Side-chain swaps in a minibinder against an Entamoeba TLDc domain-containing protein

Target, the TLDc domain-containing protein from Entamoeba: MELFENIDGDYQLQFIRDNVHIINNWTGLRCKEILIDSKYDLWVDNKAYVLAHYIYQQKDIVFLLICDQYFFGFFNSQCLQTYSSNNTQYIQKGNEFFSFIIYKEHISPKISEVQFGRTEIIGIPPKEDTEKIFEIKDGMVLDSHLIATFTQDFHKIYGLNNLETNIPLQIKRFIVLKFE

Starting minibinder: ERRRRFRRARRAGEFAGEEAKRYEEEIARLLMQILELVRRYGLDEEMKKILREFLEELLNSRLSDEEIFEILLELRKEIMRYIRREIYRELFED

Computed backbone of the complex, before any changes:
């Protein structure tokens, strides 16, 4: 197990700290907690199972995917209410859902709402799944190696036209934040 | 020692052995992580004693490996939440 570092030694958390006010402003909420952090919490093969356990019944959460020069992600106001060993369980779209991208410097952040009236967006794979961590329905899959792959419909449904989705994207760190 | 005895007592069957093997290693790692977190980030001695007694009862219980894994995962989650509030306080002030 890696030793916890305080924020002065953690560039990726500093990046979040310096920019989380943008998400606070978009939601009208305050970031209160890190629910899960891939650096410390996803050490088992059943990563989706650990994720489901940590986010169960947690409302107002952000799934955050950190890259070198930006992070992107998805906010949903509704919680995971049920979890199944057999099927991907979907978190229903809450009163508020959006996708976003925030850059390290010199580019304005982007926010997008979901298109076409979708009600099931964030999918949590069943507990026996060892290949996926979570998915965005018809848009993206984050696999157990932190590689994000996108569908051809990702931008049509979820916006973020500046995000490169033509090839698999290696994610440096995956974090779920709690707002309230 | 308790982990080895626990594994032998609970997982002798052929199909149970496959499922037990999948959780056995993860339970051992999870227990090691919990003990290291407690040692490193310091609960008081009374809480350490309560935790040790709880872990001994849990590992000697009749619960399935999956049930034991879930309980340990919840415990680790709560310890991590406590530690993160202390270490990352400034992240949550902004």
């Amino acid at each position: 197990m890696e030793l916890f570092e305080n924020i002065d030694g953690d560039y990726q958390l500093q990046f979040i700290r310096d920019n989380v006010h943008i998400i606070n402003n978009w939601t009208g909420l305050r970031c209160k907690e890190i629910l899960i952090d891939s650096k410390y919490d996803l050490w088992v093969d059943n990563k989706a199972y650990v994720l489901a356990h940590y986010i169960y019944q947690q409302k107002d959460i952000v799934f955050l995917l950190i890259c070198d020069q930006y992070f992107f992600g998805f906010f949903n106001s509704q919680c995971l209410q049920t979890y199944s060993s057999n099927n991907t369980q979907y978190i229903q779209k809450g009163n508020e859902f959006f996708s976003f991208i925030i850059y390290k410097e010199h580019i304005s952040p982007k926010i997008s709402e979901v298109q076409f009236g979708r009600t099931e967006i964030i999918g949590i794979p069943p507990k026996e799944d060892t290949e996926k961590i979570f998915e965005i329905k018809d848009g993206m899959v984050l696999d157990s190696h932190l590689i994000a792959t996108f569908t051809q419909d990702f931008h049509k449904i979820y916006g973020l036209n500046n995000l490169e989705t033509n090839i698999p994207l290696q994610i440096k760190r995956f974090i779920v934040l709690k707002f309230e | 020692e308790r982990r080895r005895r626990f594994r032998r007592a609970r997982r002798a069957g052929e199909f149970a052995g496959e499922e037990a093997k999948r959780y056995e290693e993860e339970i051992a790692r999870l227990l090691m992580q919990i003990l290291e977190l407690v040692r490193r980030y310091g609960l008081d001695e009374e809480m350490k004693k309560i935790l040790r007694e709880f872990l001994e009862e849990l590992l000697n219980s009749r619960l399935s490996d999956e049930e034991i894994f879930e309980i340990l995962l919840e415990l680790r989650k709560e310890i991590m939440r406590y530690i993160r509030r202390e270490i990352y306080r400034e992240l949550f002030e902004d």

Every structure and outcome below was a computed view of the interface, and none came from a laboratory measurement.

1. The starting binder served as the first reference, the design against which a mutant was judged. This mutant carried the swaps Glu70Ala, Lys77Glu and Glu93Arg. Binder Glu70 had hydrogen-bonded to target Tyr49, Lys77 had rested against target Tyr54, and Glu93 had lacked a regular partner. The binder bearing these swaps was predicted to stick far worse than the reference and was discarded. It could not be placed reliably on the target. Loss of the hydrogen bond or the charge reversal at position 77 may have contributed, but neither was tested alone.

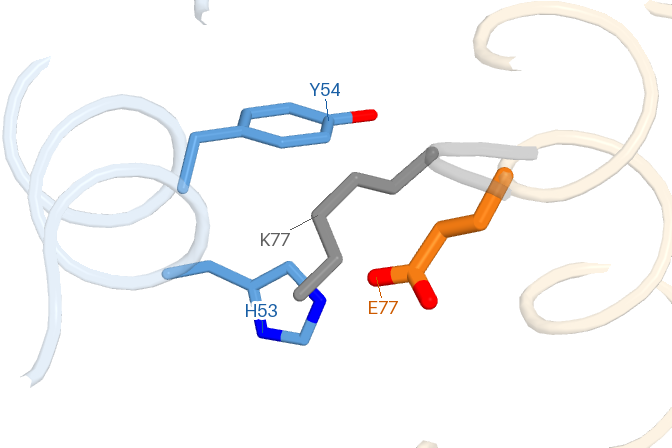
Lys77Glu beside target His53 and Tyr54, with the old side chain in gray, the new one in orange and target residues in blue. Throughout, dashed lines are the polar contacts of just the one model drawn; some don't hold up in repeat predictions, and the text doesn't count them.

2. The next mutant combined Glu25Arg, Glu26Leu and Asp94Asn. Binder Glu26 had touched target Val44 while lying near the negatively charged target Asp45. Glu25 had made no lasting contact, and Asp94 had grazed target Arg30. In the prediction, this mutant looked like a better binder than the reference and replaced it. Leu26 kept the contact with Val44, Arg25 stayed free, and Asn94 brushed target Asn24 and Arg30. Leucine plausibly relieved repulsion between two carboxylates and suited the nonpolar valine, although the gain belonged to the three swaps together.

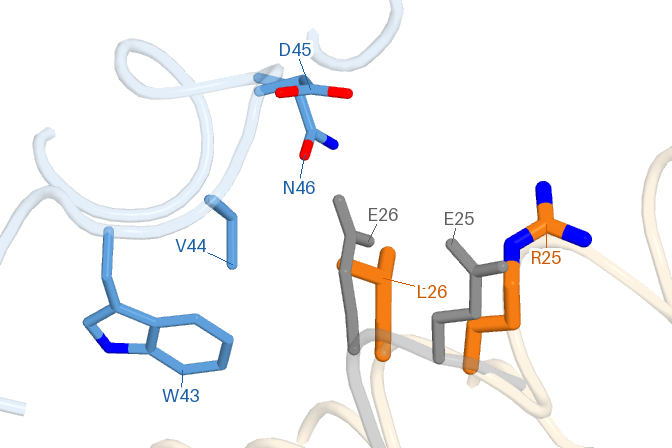
Glu26Leu and Glu25Arg, with target Trp43, Val44, Asp45 and Asn46.

3. Phe6Trp enlarged a binder loop residue that had no persistent contact with the target. The computed verdict was roughly neutral for binding, and the swap was not kept. Tryptophan found no partner either, so its larger ring probably had nothing to add to the interface.

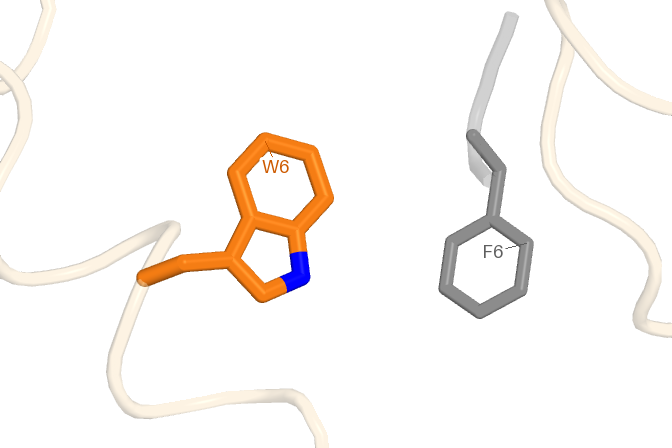
Phe6Trp, with the old binder overlaid on the new pose and no target residue near enough to draw.

4. Gln33Tyr, Arg40Lys and Lys77Gln were made together. Binder Gln33 had touched target Met1 and Trp43 and hydrogen-bonded to the latter, while Arg40 and Lys77 had lain against target Leu3 and Tyr54, respectively. Introducing these swaps gave a steep decline in predicted binding, so the reference stood. Lys40 and Gln77 retained their neighbors, but Tyr33 reached only Met1, and binder Leu37 lost its own contact with that methionine. The bulky ring may have been unable to take glutamine's place beside Trp43, though the other swaps could have shared the blame.

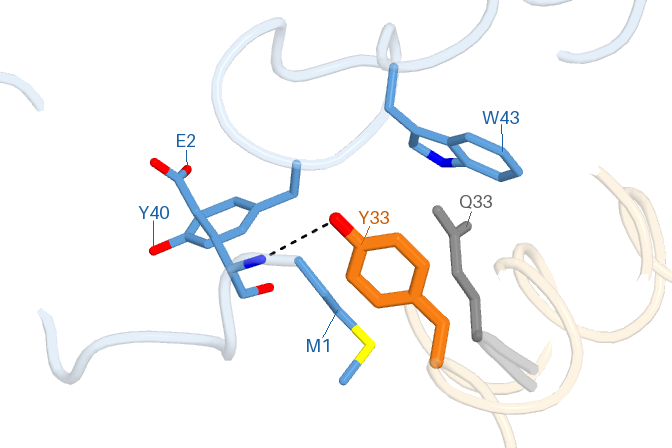
Gln33Tyr among target Met1, Glu2, Tyr40 and Trp43.

5. Phe69Lys was paired with Asn94Asp. Binder Phe69 had leaned on target Tyr49, and Asn94 had only skimmed target Asn24 and Arg30. The binder bearing this pair was expected to hold the target far less well than the reference and was dropped. No dependable arrangement of the complex emerged. Because Asn94Asp merely restored the starting residue, replacing an aromatic contact with a charge at position 69 seemed the likelier cause, although it was not isolated.

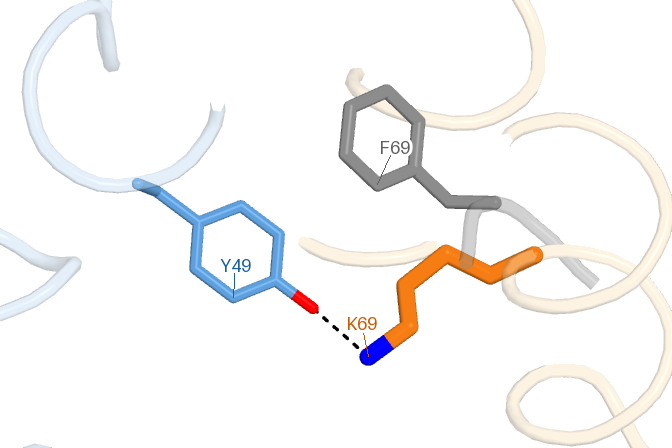
Phe69Lys next to target Tyr49.

6. Arg76Leu and Arg84Ser replaced two binder arginines, each of which had formed a salt bridge with target Asp41. Arg76 had also hydrogen-bonded to target Tyr54 and the backbone of target Tyr40, and Arg84 had touched target Phe4 and Ile34. As modelled, this mutant looked like a much worse binder than the reference and was set aside. Its position on the target was uncertain. Neither leucine nor serine offered arginine's reach or charge, so Asp41 was probably left without its partners.

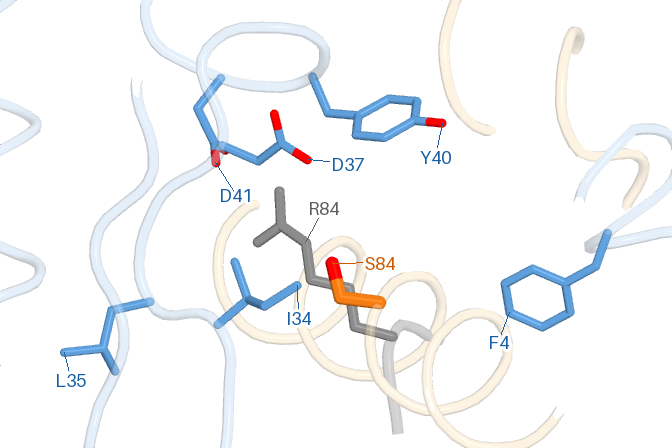
Arg84Ser, with target Phe4, Ile34, Leu35, Asp37, Tyr40 and Asp41.

7. Glu70Gln, Leu73Tyr and Arg76Tyr altered successive turns of the binder's third helix. Glu70 had hydrogen-bonded to target Tyr49, Leu73 had nestled among target Val50, His53 and Tyr54, and Arg76 had made polar links to target Tyr40, Asp41 and Tyr54. The predicted verdict was strongly destabilizing for binding, and the reference was retained. The new contacts could not be assigned with confidence. Two tyrosines may have crowded the site, and, as in mutant 6, the loss of Arg76 removed a salt-bridging group.

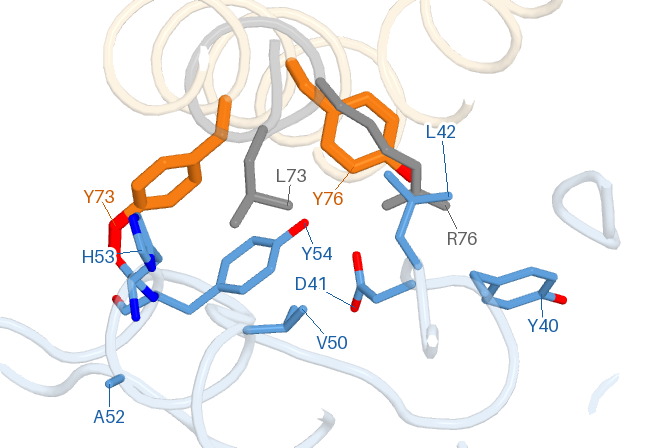
Arg76Tyr and Leu73Tyr near target Tyr40, Asp41, Val50, His53 and Tyr54.

8. Leu73Phe was combined with Arg81Leu. Binder Leu73 had contacted target Val50, His53 and Tyr54, and Arg81 had formed a salt bridge with target Glu33. Introducing the pair produced no clear shift in predicted binding, and it was not carried forward. Phe73 kept the same neighbors, while Leu81 met target Leu35. Elsewhere, binder Leu26 and Arg76 gained contact with target Trp43, but binder Gln33 lost its hydrogen bond to it. Position 73 apparently had room for a nonpolar ring, and the other gains and losses may have balanced.

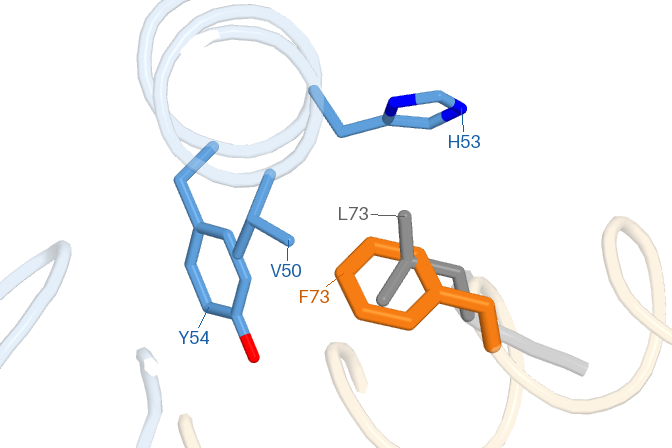
Leu73Phe beside target Val50, His53 and Tyr54.

9. Leu91Asn changed a residue near the end of the binder's third helix that had sat against target Ile16, Arg17 and Ile34. The binder bearing this swap was predicted to stick far worse than the reference and was rejected. Asn91 touched only target Ile7, and binder Tyr88 lost target Phe4 while gaining target Cys31. Since asparagine was close to leucine in size, the likely fault was a polar amide facing a largely hydrophobic patch.

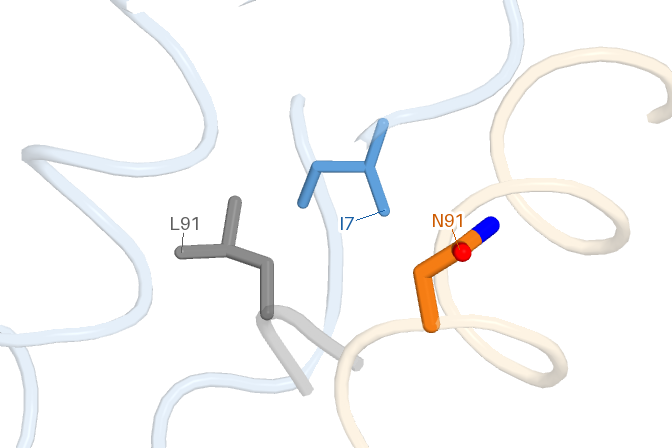
Leu91Asn and target Ile7, with the old binder superimposed on the new pose.

10. Leu26Pro, Glu90Phe and Asn94Lys came next. Binder Leu26 had touched target Val44, and Asn94 had made glancing contact with target Asn24 and Arg30. Glu90 had formed a salt bridge with target Arg17 while lying against target Ile7 and near target Asp8. This mutant looked like a far poorer binder than the reference in the prediction and was abandoned. It had no trustworthy placement on the target. Proline, lacking a backbone amide hydrogen, could have disturbed the first helix, and phenylalanine could not have maintained the salt bridge.

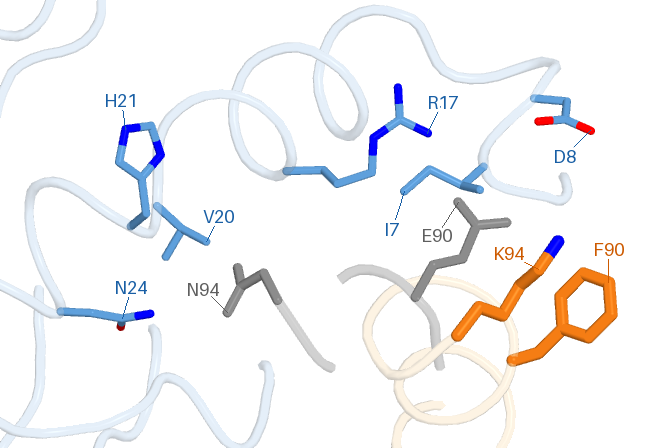
Glu90Phe and Asn94Lys, with the mutant overlaid on the earlier pose near target Ile7, Asp8, Arg17, Val20, His21 and Asn24.

11. Ile87Glu and Tyr88Phe changed adjacent binder residues. Ile87 had touched target Phe4 and Asn6. Tyr88 had contacted target Phe4, Leu13 and Ile34 and hydrogen-bonded to the backbone of target Glu5. The computed verdict was stabilizing for binding, and this mutant became the reference. Glu87 lay along target Phe4, Ile7 and Leu13, despite the nearby negative charge of target Asp10, and Phe88 kept only Ile34. Farther away, binder Leu73 and Lys77 gained backbone-mediated hydrogen bonds with target Tyr54 and Ile34, respectively, while some other contacts lapsed. The local chemistry did not readily explain the gain, which may have reflected a resettling of the helix.

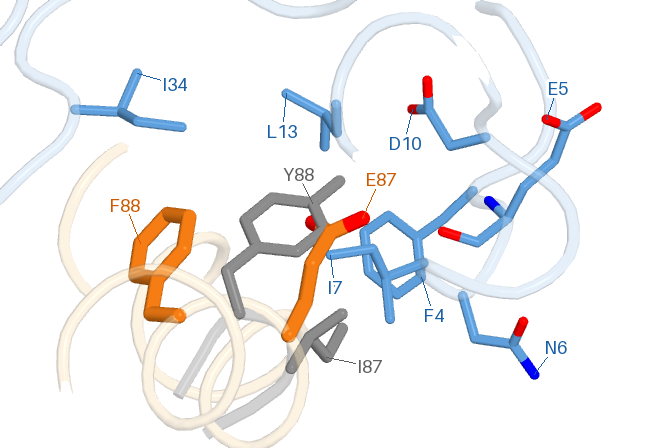
Ile87Glu and Tyr88Phe, with target Phe4, Glu5, Asn6, Ile7, Asp10, Leu13 and Ile34.

12. Arg81Glu was paired with Ile83Ala. Binder Arg81 had formed a salt bridge with target Glu33, and Ile83 had pressed against target Phe4. Introducing both brought a large decline in modelled binding, and neither was kept. The complex could not be predicted reliably. Leucine had been tolerated at position 81 in mutant 8, so repulsion from Glu33, thinner cover for Phe4, or both seemed likelier causes than the missing salt bridge alone.

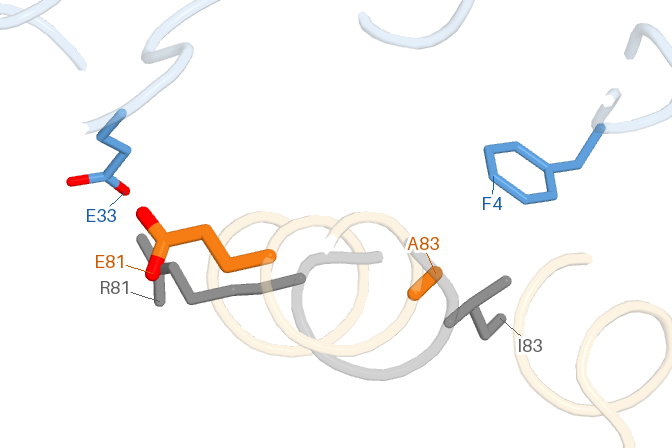
Arg81Glu and Ile83Ala beside target Glu33 and Phe4, with the mutant superimposed on the earlier pose.

13. Glu36Lys, Ile83His and Glu90Ser were tested together. Binder Glu36 had touched target Met1, Ile83 had touched target Phe4, and Glu90 had contacted target Ile7 and paired with target Arg17. The binder bearing these swaps was predicted to stick worse than the reference, which stayed in place. Lys36 had no consistent partner, His83 still met Phe4, and Ser90 scarcely reached Ile7 and Arg17. Binder Tyr41 and Lys77 also lost hydrogen bonds to the target backbone. The missing salt bridge was one plausible cause among several.

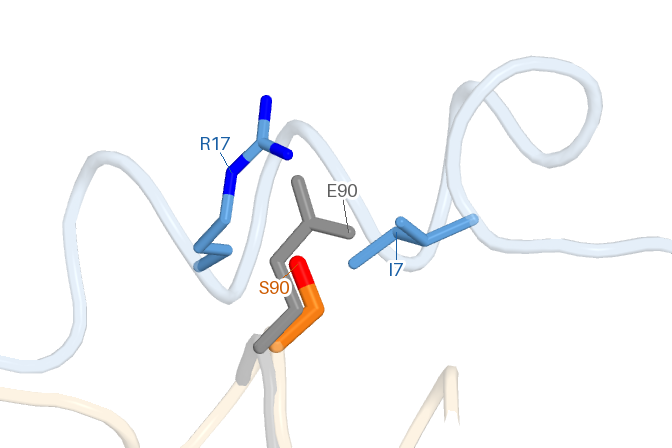
Glu90Ser beside target Ile7 and Arg17.

14. Arg10Asn removed a charge from the binder's first helix, at a residue that had not engaged the target consistently. As computed, the mutant looked like neither a better nor a worse binder than the reference and was not adopted. Asn10 was likewise unengaged, which probably explained the result, although binder Gln33 did lose touch with target Met1.

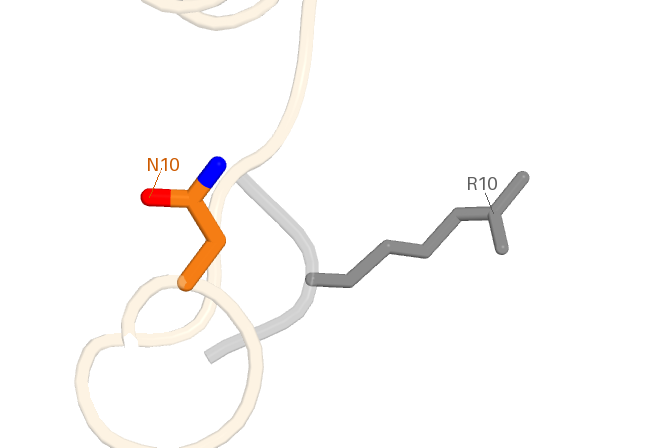
Arg10Asn, with the old binder overlaid on the new pose and no target residue within drawing range.

15. Phe69Leu and Leu73Gln changed two binder residues facing a target helix. Phe69 had rested on target Tyr49, while Leu73 had contacted target Val50, His53 and Tyr54 and made a backbone hydrogen bond with the last. The modelled verdict was severely destabilizing for binding, so the reference remained. No convincing bound arrangement was found. Leucine and phenylalanine had both served at position 73, suggesting that glutamine was too polar, but the loss of the ring at position 69, shared with mutant 5, could equally have mattered.

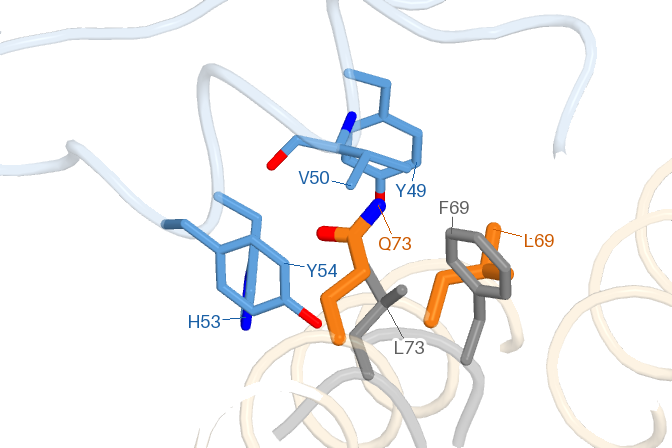
Leu73Gln and Phe69Leu, with the mutant placed on the earlier pose beside target Tyr49, Val50, His53 and Tyr54.

16. Phe6Trp was combined with Ala9Asp. Neither binder residue had kept up a contact with the target. Introducing the two gave essentially no shift in predicted binding, and they were left out. Trp6 and Asp9 also lacked partners, so the extra bulk and charge probably fell outside the interface.

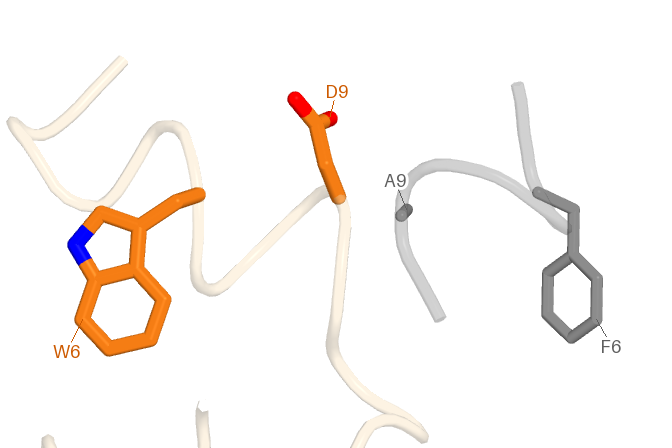
Phe6Trp and Ala9Asp, with the old binder superimposed on the new pose and no target residue close enough to show.

17. Phe6Trp was then made alone in the current reference, where Phe6 still had no regular target partner. The binder bearing it was expected to stick about as well as the reference, which was kept. Trp6 again stayed clear of the target, in agreement with mutant 3. Binder Lys77 lost its hydrogen bonds to the backbone of target Ile34 and Leu35, suggesting that those bonds contributed little.

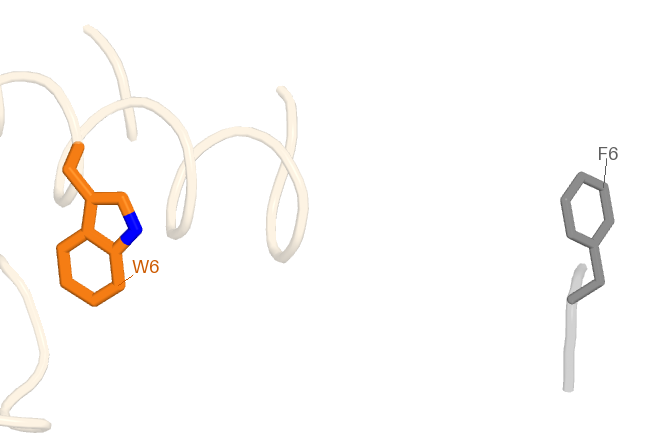
Phe6Trp, with the old binder aligned to the new pose and the target too distant to draw.

18. Leu30Ala shortened a side chain of the binder's first helix that had lain against target Trp43. In the prediction, this mutant looked like a better binder than the reference and succeeded it. Ala30 still touched Trp43, and binder Leu73 now reached that ring while giving up target Val50. Binder Tyr23 gained a hydrogen bond to target Tyr49 as binder Glu66 lost one. The small methyl group probably allowed the helices to settle more closely around the tryptophan.

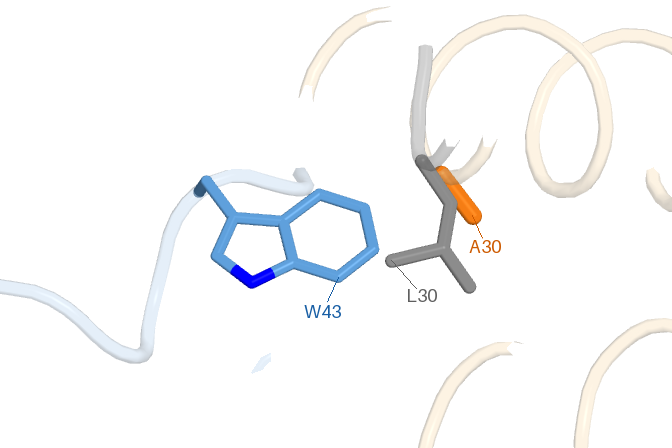
Leu30Ala next to target Trp43.

The best design was mutant 18, which carried Glu25Arg, Glu26Leu, Leu30Ala, Ile87Glu, Tyr88Phe and Asp94Asn. It was predicted to bind far better than the starting binder, with a confidently modelled interface.

Final minibinder: ERRRRFRRARRAGEFAGEEAKRYERLIARALMQILELVRRYGLDEEMKKILREFLEELLNSRLSDEEIFEILLELRKEIMRYIRREEFRELFEN

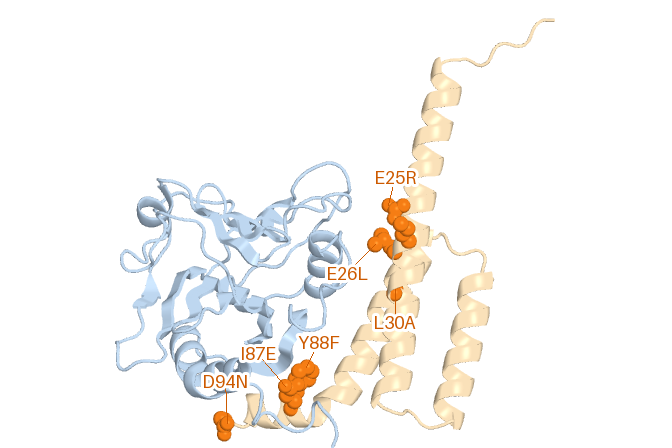
The whole final complex, with the target in pale blue, the binder in pale orange and side chains that differ from the start as orange spheres.

The predictions favored a binder whose third helix laid hydrophobic side chains along the target. The clearest case was binder Leu91, which ended among target Ile7, Leu13 and Arg17. Combined swaps also pointed to an aromatic ring at position 69 against target Tyr49, and to leucine or phenylalanine at position 73 against target His53 and Tyr54. Binder Met80 and Ile83 covered target Phe4, and binder Phe88 and Phe92 met target Ile34, although positions 80 and 92 were never varied. Phe88 was favored as a pair with Glu87.

Complementary charges flanked these contacts. In the final model, binder Arg76, Arg81, Arg84 and Glu90 paired with target Asp41, Glu33, Asp37 and Arg17, respectively. On the first helix, the predictions favored a small residue at position 30 beside target Trp43 and, less certainly, glutamine at 33 beside the same ring and leucine at 26 against target Val44. The swaps tried at binder positions 6, 9 and 10 made little difference.

The predictions argued most directly against a polar side chain such as asparagine at binder position 91. On the weaker evidence of combined swaps, they also discouraged polar replacements at 69 and 73, removal of the charges at 76, 84 and 90, an acid at 81 facing target Glu33, and proline within the first helix.